Engineer: The target is an AlpA family transcriptional regulator from Nitrosomonas: MKFTQVLLRLNDVLSLRGLRKSQHYEDIQNGLFTHPVKIGSRASAWPEHEVAAINAARIAGMTDDEIRELVMKLEAARKVATLDDCHDCHCLRQFLPTSQMKPVQVVKEV

The starting minibinder is: QYSEYRNLSPSALIALLPIALVFYDKTDKEEVEELIRAAREFAKENPGSRYGRIARYLANRVAAKYRRAKKQGGGKLLKKFVKALLKQQQ

Structure prediction before any mutation:
């Protein structure tokens, strides 16, 4: 039990954030929260560390622009983790060869 | 401060890395260095895991940002976040 990857479903995220569904999805559209990952055909979830980081940033009184930058970094980290699925194939590094390796972003990257 | 990082869940430890990256000028130099070490150690212990790869990536980004920053503003932001994250783990 040394490592546990935790994905939070929508209701858990809403409870932790103290928000209703519409505000949560509005924040996603405004780049103030990360996009969900699909964990089934119609199931969405968020990595626990992303929820924790964004909540902690709000508690610390960070501005919306600072939170947008945080969200971009969190989503970029997802793509690197996904690329390491196939360790036997060294061509994974070619999958993200340039600065365009940054994910699709709602706001301009820093 | 390093021993407190070991009390964090993997998710909480990883959550500190983007915070240090974005708000590096509000952090203490020694605390950031210890955070980077803790994250790299976690990645070394979990080489094939998604969290291990995220931790390595973000630790390297924090280290690069820190090296380029000439002015370290200092501050207790990381300690504040560690306390908040430990409360969330309860």
């Amino acid at each position: 039990m040394k490592f546990t990857q935790v994905l939070l479903r929508l209701n858990d995220v809403l409870s932790l954030r103290g928000l209703r569904k519409s505000q949560h999805y509005e924040d996603i559209q405004n780049g103030l929260f990360t996009h969900p990952v699909k964990i089934g055909s119609r199931a969405s979830a968020w990595p626990e560390h992303e929820v924790a980081a964004i909540n902690a940033a709000r508690i610390a009184g960070m501005t919306d622009d600072e939170i947008r930058e945080l969200v971009m970094k969190l989503e970029a980290a997802r793509k690197v983790a996904t690329l390491d699925d196939c360790h036997d194939c060294h061509c994974l590094r070619q999958f993200l060869p340039t600065s365009q390796m940054k994910p699709v972003q709602v706001v301009k990257e820093v | 401060q390093y021993s407190e990082y070991r009390n964090l869940s993997p998710s909480a430890l990883i959550a500190l890395l983007p915070i240090a990256l974005v708000f590096y000028d509000k952090t203490d130099k020694e605390e950031v260095e210890e955070l980077i070490r803790a994250a790299r150690e976690f990645a070394k212990e979990n080489p094939g895991s998604r969290y291990g790869r995220i931790a390595r990536y973000l630790a390297n980004r924090v280290a690069a940002k820190y090296r380029r920053a000439k002015k370290q503003g200092g501050g207790k932001l990381l300690k504040k976040f560690v306390k908040a994250l430990l409360k969330q783990q309860q």

All structures and binding changes here are computed predictions, unconfirmed by measurement.

After R50S, does binding to the target go down?

Analyst: No, it is predicted to go up. In the binder's fourth helix, Arg50 packs against the target's Gln5, whereas serine hydrogen-bonds to it. That bond may help, though the pose also shifts. This candidate becomes the reference, the best design so far.

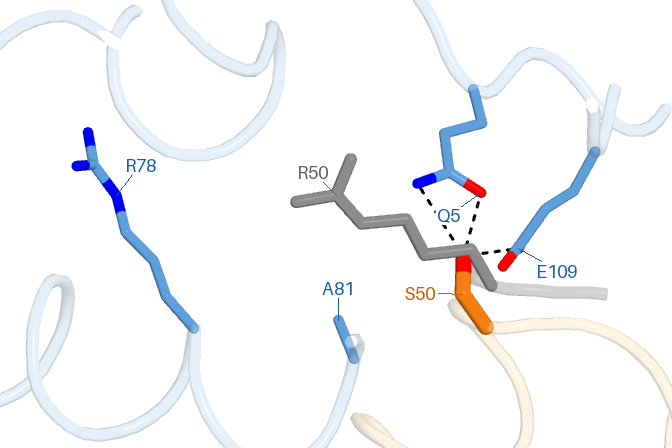
R50S near the target's Gln5 and Ala81, with the old side chain gray, the new one orange and target residues blue. Only one of the repeated predictions is pictured each time, with dashes for its possible hydrogen bonds; only those that persist from model to model count as bonds in the text.

Engineer: If the binder carried Y51G, would binding get stronger?

Analyst: No, predicted binding stays about the same. Tyr51 rests on the target's Gln5 and His49, while glycine only grazes Phe3 and Gln5. The ring seems dispensable, but the reference stands.

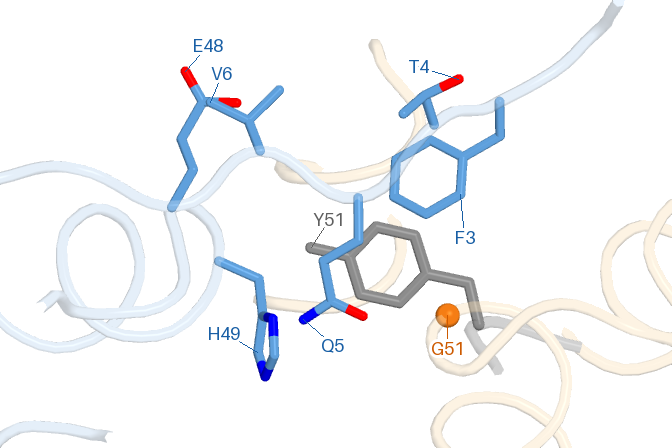
Y51G beside the target's Phe3, Gln5 and His49.

Engineer: Would S11H+G48N count as affinity-maturing?

Analyst: No, computed affinity stays flat, so neither is kept. In the second helix, histidine retains Ser11's packing on the target's Glu48 and His49 but loses the hydrogen bond to Glu48. The binder's loop position 48 makes no steady contact either way.

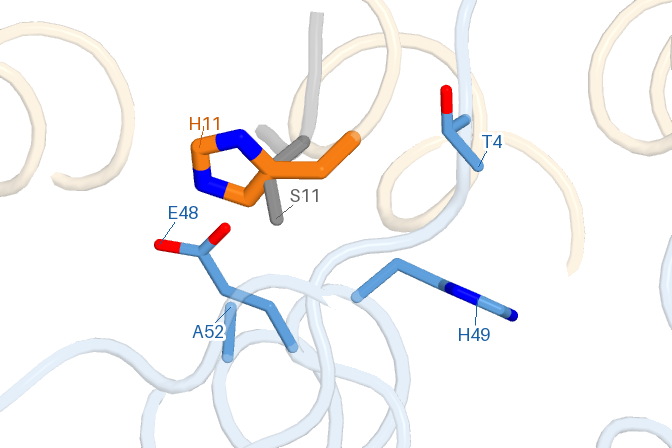
S11H beside the target's Glu48 and His49.

Engineer: Does binding drop after R53D?

Analyst: Yes, the prediction is far worse, with no reliable pose. Arg53 only brushes the target's Ala81, which explains little. Possibly aspartate is repelled by the target's Asp84 and Asp85, just along the chain.

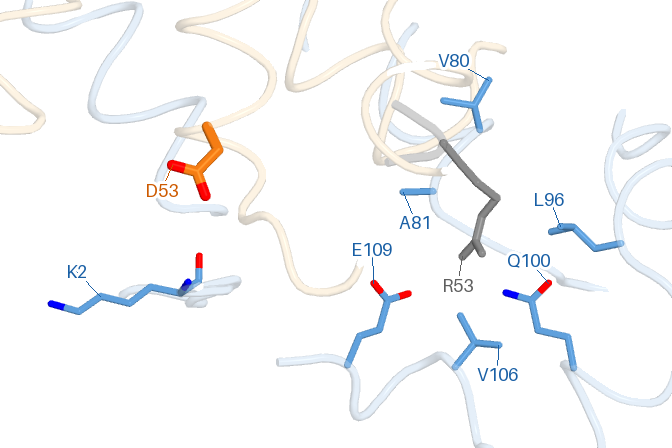
R53D overlaid on the earlier pose, near the target's Val80 and Ala81.

Engineer: Would F23N+Q88V strengthen binding?

Analyst: No, it is expected to weaken sharply, and the binder cannot be placed confidently. In the reference, Phe23 packs on the target's Met62 and Glu66, while Gln88 skims Ala52, Asn55, Ala56 and Ile59. Losing the aromatic packing could be costly, but either substitution may be responsible.

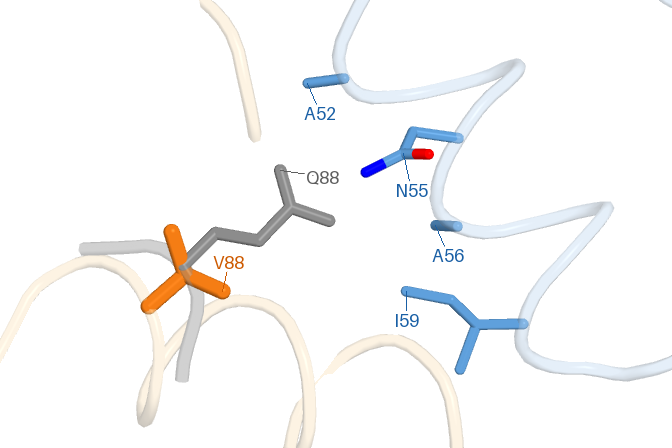
Q88V overlaid on the earlier pose, by the target's Ala52, Asn55, Ala56 and Ile59.

Engineer: Does Q88I mature affinity?

Analyst: No, it erodes predicted affinity. Isoleucine, in the fifth helix, packs more fully on the target's Asn55, Ala56 and Ile59, and the binder's Arg53 gains a salt bridge to Asp85. These added contacts leave the loss unexplained.

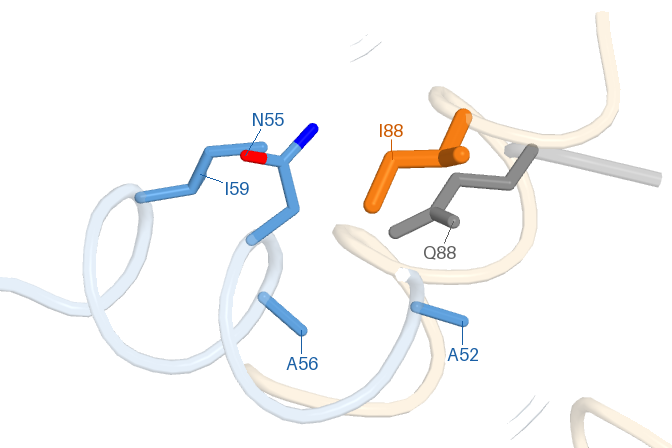
Q88I against the target's Asn55, Ala56 and Ile59.

Engineer: After N46T, does binding fall?

Analyst: No, it stays level in the prediction. Both residues pack on the target's Phe3 from a binder loop, so either small polar side chain seems adequate. Asn46 stays.

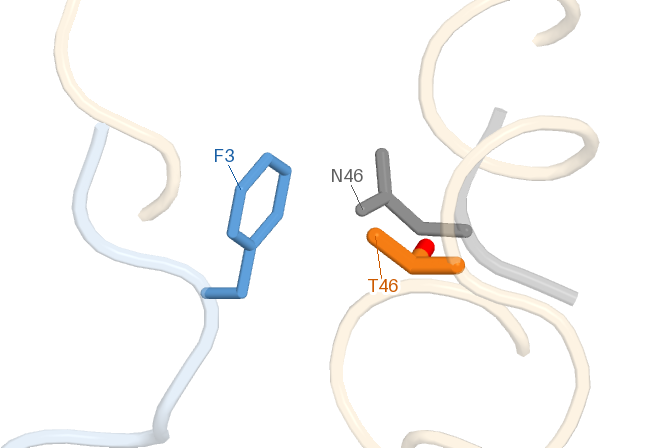
N46T beside the target's Phe3.

Engineer: With P18N, would the binder hold more tightly?

Analyst: No, modelled binding is about the same. Pro18, in the second helix, touches the target's Leu70 and Leu74, but asparagine reaches only Leu74. The pose shifts and the binder's Gln88 hydrogen-bonds to the Ala52 backbone, perhaps compensating. The reference is unchanged.

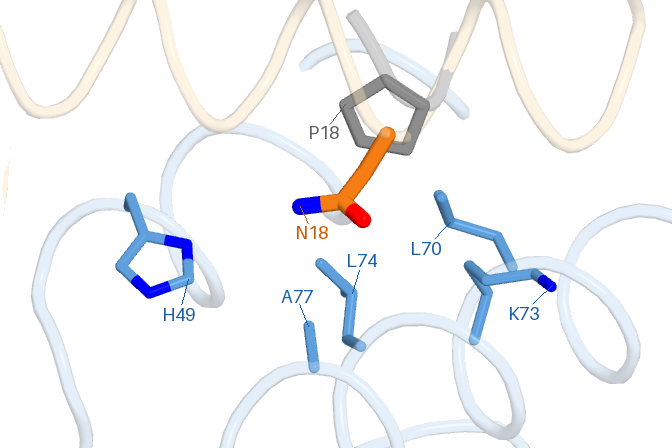
P18N near the target's Leu70 and Leu74.

Engineer: Is P10D an affinity-maturing substitution?

Analyst: No, computed affinity declines. Pro10 lightly touches the target's Lys2, Phe3 and Thr4, while aspartate makes no lasting contact. Proline's rigidity may help set the start of the second helix.

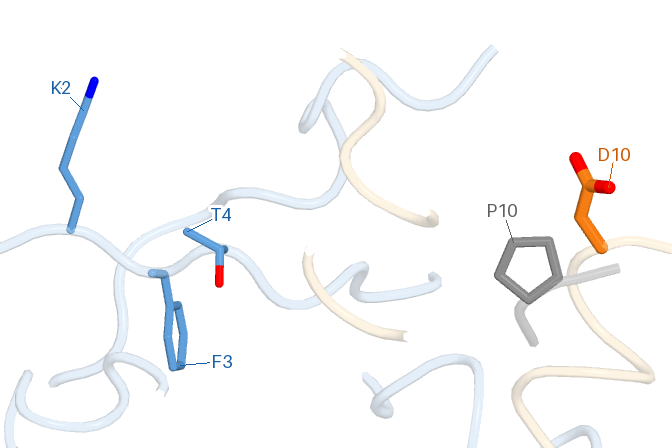
P10D near the target's Lys2, Phe3 and Thr4.

Engineer: Does A15N lower binding?

Analyst: Yes, the predicted loss is large, and no dependable pose emerges. The binder's Ala15 sits against the target's Ala53. Two facing alanines let helices approach closely, probably leaving no room for a larger polar group.

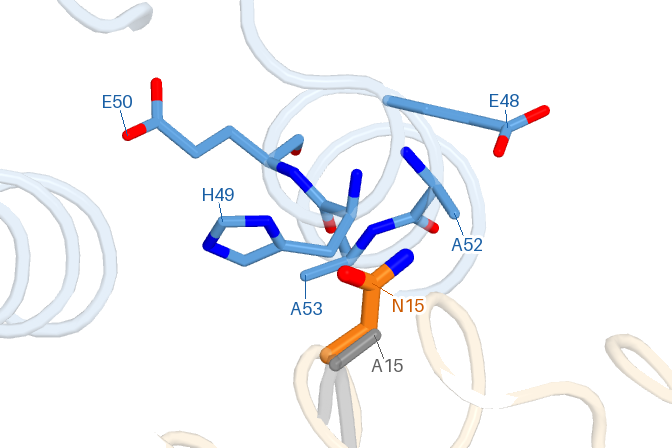
A15N overlaid on the earlier pose, near the target's His49 and Ala53.

Engineer: If the binder carried L85K, would binding improve?

Analyst: No, it is predicted to weaken, and the pose becomes uncertain. Leu85 in the fifth helix covers the target's Ala52 and Ala56, a nonpolar surface that likely offers lysine's charge no partner.

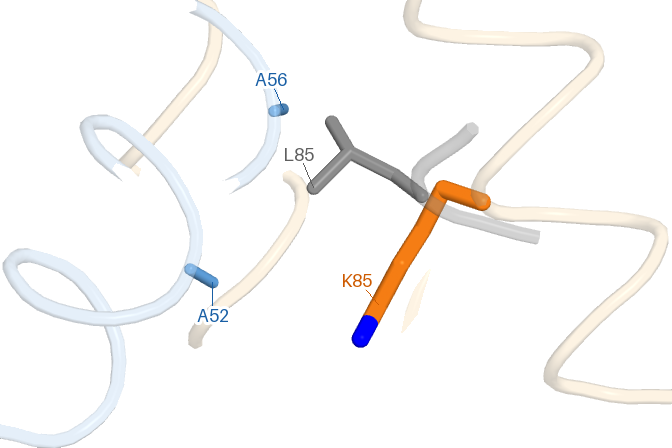
L85K overlaid on the earlier pose, by the target's Ala52 and Ala56.

Engineer: Would A84I be considered affinity-maturing?

Analyst: Yes, predicted affinity rises substantially. The binder's Ala84 hardly reaches the target's Ala56, whereas isoleucine packs on Ala56, Ile59 and Ala60, apparently filling a hydrophobic gap. Elsewhere, Arg53 gains a salt bridge to the target's Asp84, and Val22 leaves the target's Lys73. This is the new reference.

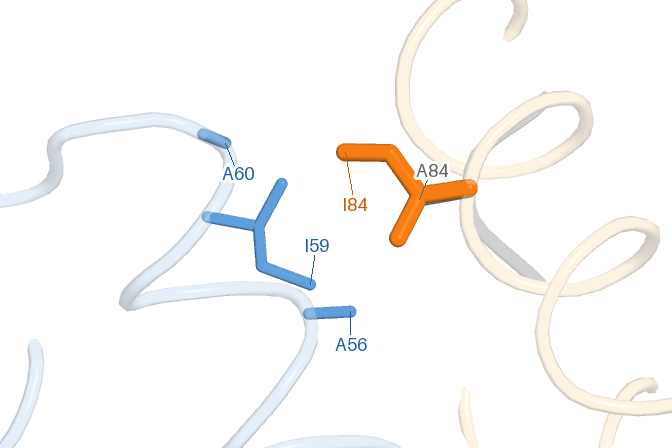
A84I against the target's Ala56, Ile59 and Ala60.

Engineer: After I84F, does binding go down?

Analyst: Yes, steeply, according to the prediction. Phenylalanine keeps only the target's Ile59. The binder's Lys80 loses its packing and backbone hydrogen bond at Ala60, and Phe81 loses Ala57, although Val22 regains Lys73. The ring seems too bulky for the helices to sit together, so Ile84 stays.

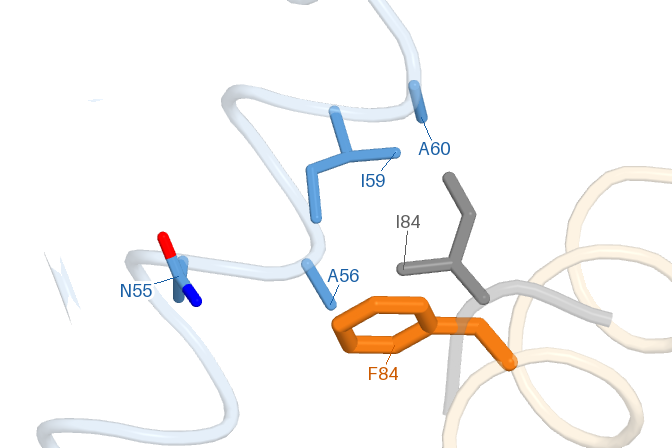
I84F near the target's Ala56, Ile59 and Ala60.

Engineer: Would R61Y make binding stronger?

Analyst: No, modelled binding weakens. Arg61, in the fourth helix, lies near the target's like-charged Lys73. Tyrosine removes that pairing but scarcely touches the lysine, and Arg53's salt bridge to Asp84 disappears. Relieving an apparent repulsion is evidently not enough.

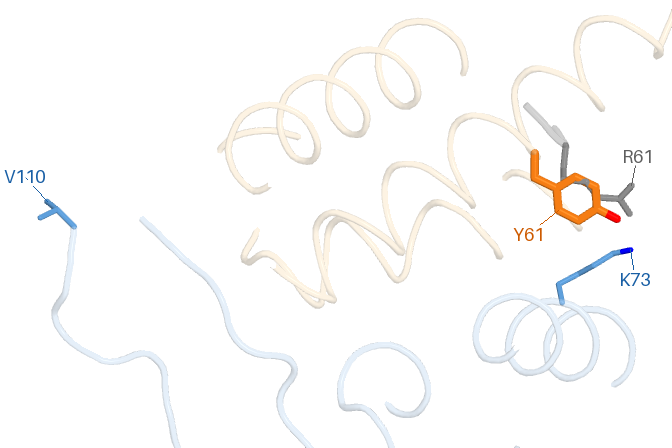
R61Y near the target's Lys73.

Engineer: Does S11P+L58H mature affinity?

Analyst: No, expected affinity is flat, and neither is adopted. Proline keeps Ser11's packing on the target's Glu48 and His49 without the hydrogen bond, and histidine, like Leu58, touches Ala77. The binder's Ile19 gains Leu70, while Arg53 loses Asp84, so that salt bridge appears not to be essential.

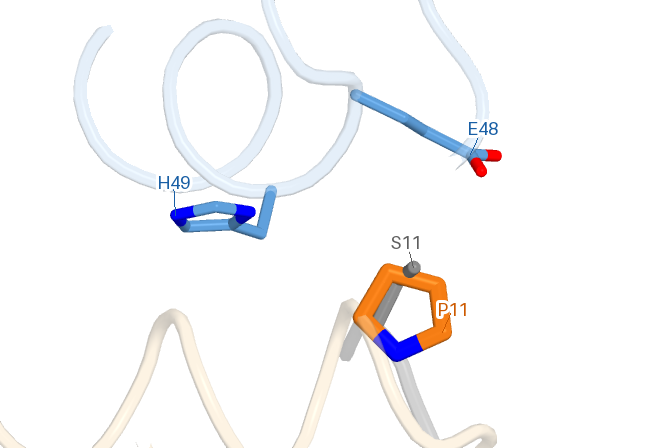
S11P beside the target's Glu48 and His49.

Engineer: Is binding reduced by I54M?

Analyst: No, it is predicted to increase. Ile54, in the fourth helix, contacts only the target's Ala81, while the longer, flexible methionine spans His49, Ala77 and Ala81, which plausibly explains the gain. The second helix adjusts too: Ser11 trades packing on His49 for a hydrogen bond to its backbone, Ala15 meets His49, and Ile19 replaces Pro18 on Leu70. The reference now includes Met54.

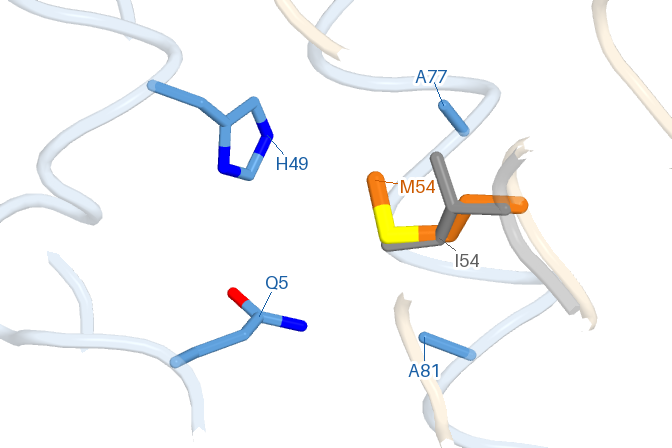
I54M among the target's His49, Ala77 and Ala81.

Engineer: If the binder carried S11N, would it bind more strongly?

Analyst: No, computed binding holds about steady. Asparagine swaps serine's hydrogen bonds to the target's Glu48 and His49 for packing, and the binder's Tyr51 picks up Phe3. Those bonds seem replaceable, though Ser11 remains.

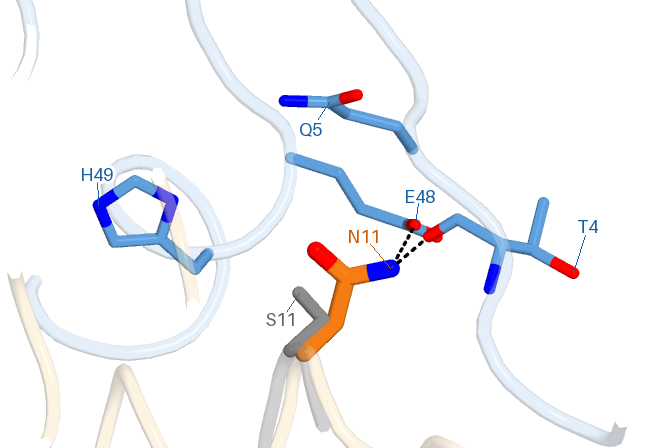
S11N beside the target's Glu48 and His49.

Engineer: Would L85M count as maturing affinity?

Analyst: No, predicted affinity falls. Both side chains pack on the target's Ala52, and the binder's Leu77 even gains Met62, so the contacts give no clear reason. Leucine's branched shape may simply fit better.

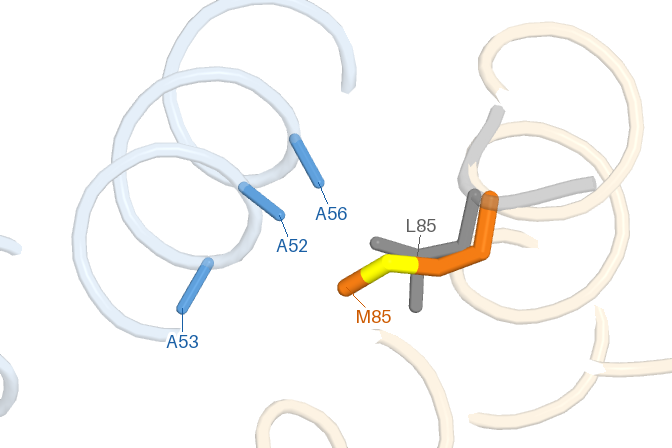
L85M near the target's Ala52 and Ala56.

Engineer: After P18T+A39G, does binding decrease?

Analyst: No, it goes up in the prediction, and both are kept. Pro18 now touches only the target's Leu74, whereas threonine packs on Leu70, Lys73 and Leu74. Position 39, in the third helix, has no stable target contact before or after. The binder's Ala15 loses His49, Leu58 loses Ala77, and Lys65 approaches the like-charged Lys73. Threonine's wider packing is a plausible cause, but its effect cannot be separated from glycine's.

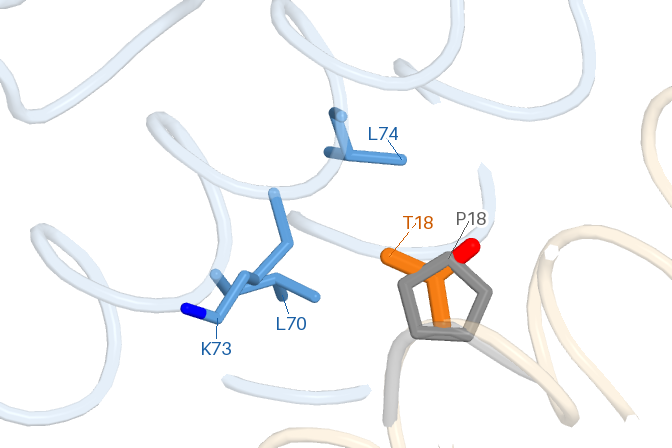
P18T against the target's Leu70, Lys73 and Leu74.

Engineer: Which design is best overall?

Analyst: That last candidate, carrying P18T+A39G+R50S+I54M+A84I. It is predicted to bind far better than the start, with a confidently modelled interface.

Its sequence is: QYSEYRNLSPSALIALLTIALVFYDKTDKEEVEELIRAGREFAKENPGSSYGRMARYLANRVAAKYRRAKKQGGGKLLKKFVKILLKQQQ

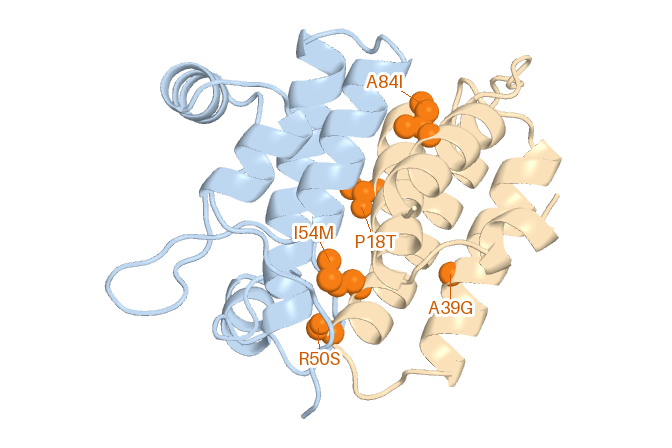
The final complex, with the target pale blue, the binder pale orange and side chains that differ from the start as orange spheres.

Engineer: What does this target want from a binder?

Analyst: The predictions favor closely fitted nonpolar side chains along the target's alanine-rich helix, from Ala52 to Ala60. On the binder, that means a small Ala15, leucine at 85, and isoleucine at 84, where alanine seems too short and phenylalanine too large. Phe81 and Phe23 extend this packing to the target's Met62, though neither is tested alone.

They also favor a long, flexible Met54 reaching the target's His49, Ala77 and Ala81, a small Ser50 bonding to Gln5 and, less certainly, Thr18 against Leu70 and Leu74. Binder positions 11, 46 and 51 look tolerant.

The substitutions to avoid on the binder are aspartate at 10 or 53, asparagine at 15, tyrosine at 61, phenylalanine at 84, lysine or methionine at 85, and isoleucine at 88. Extra contacts or one less like-charge pair do not by themselves ensure better predicted binding.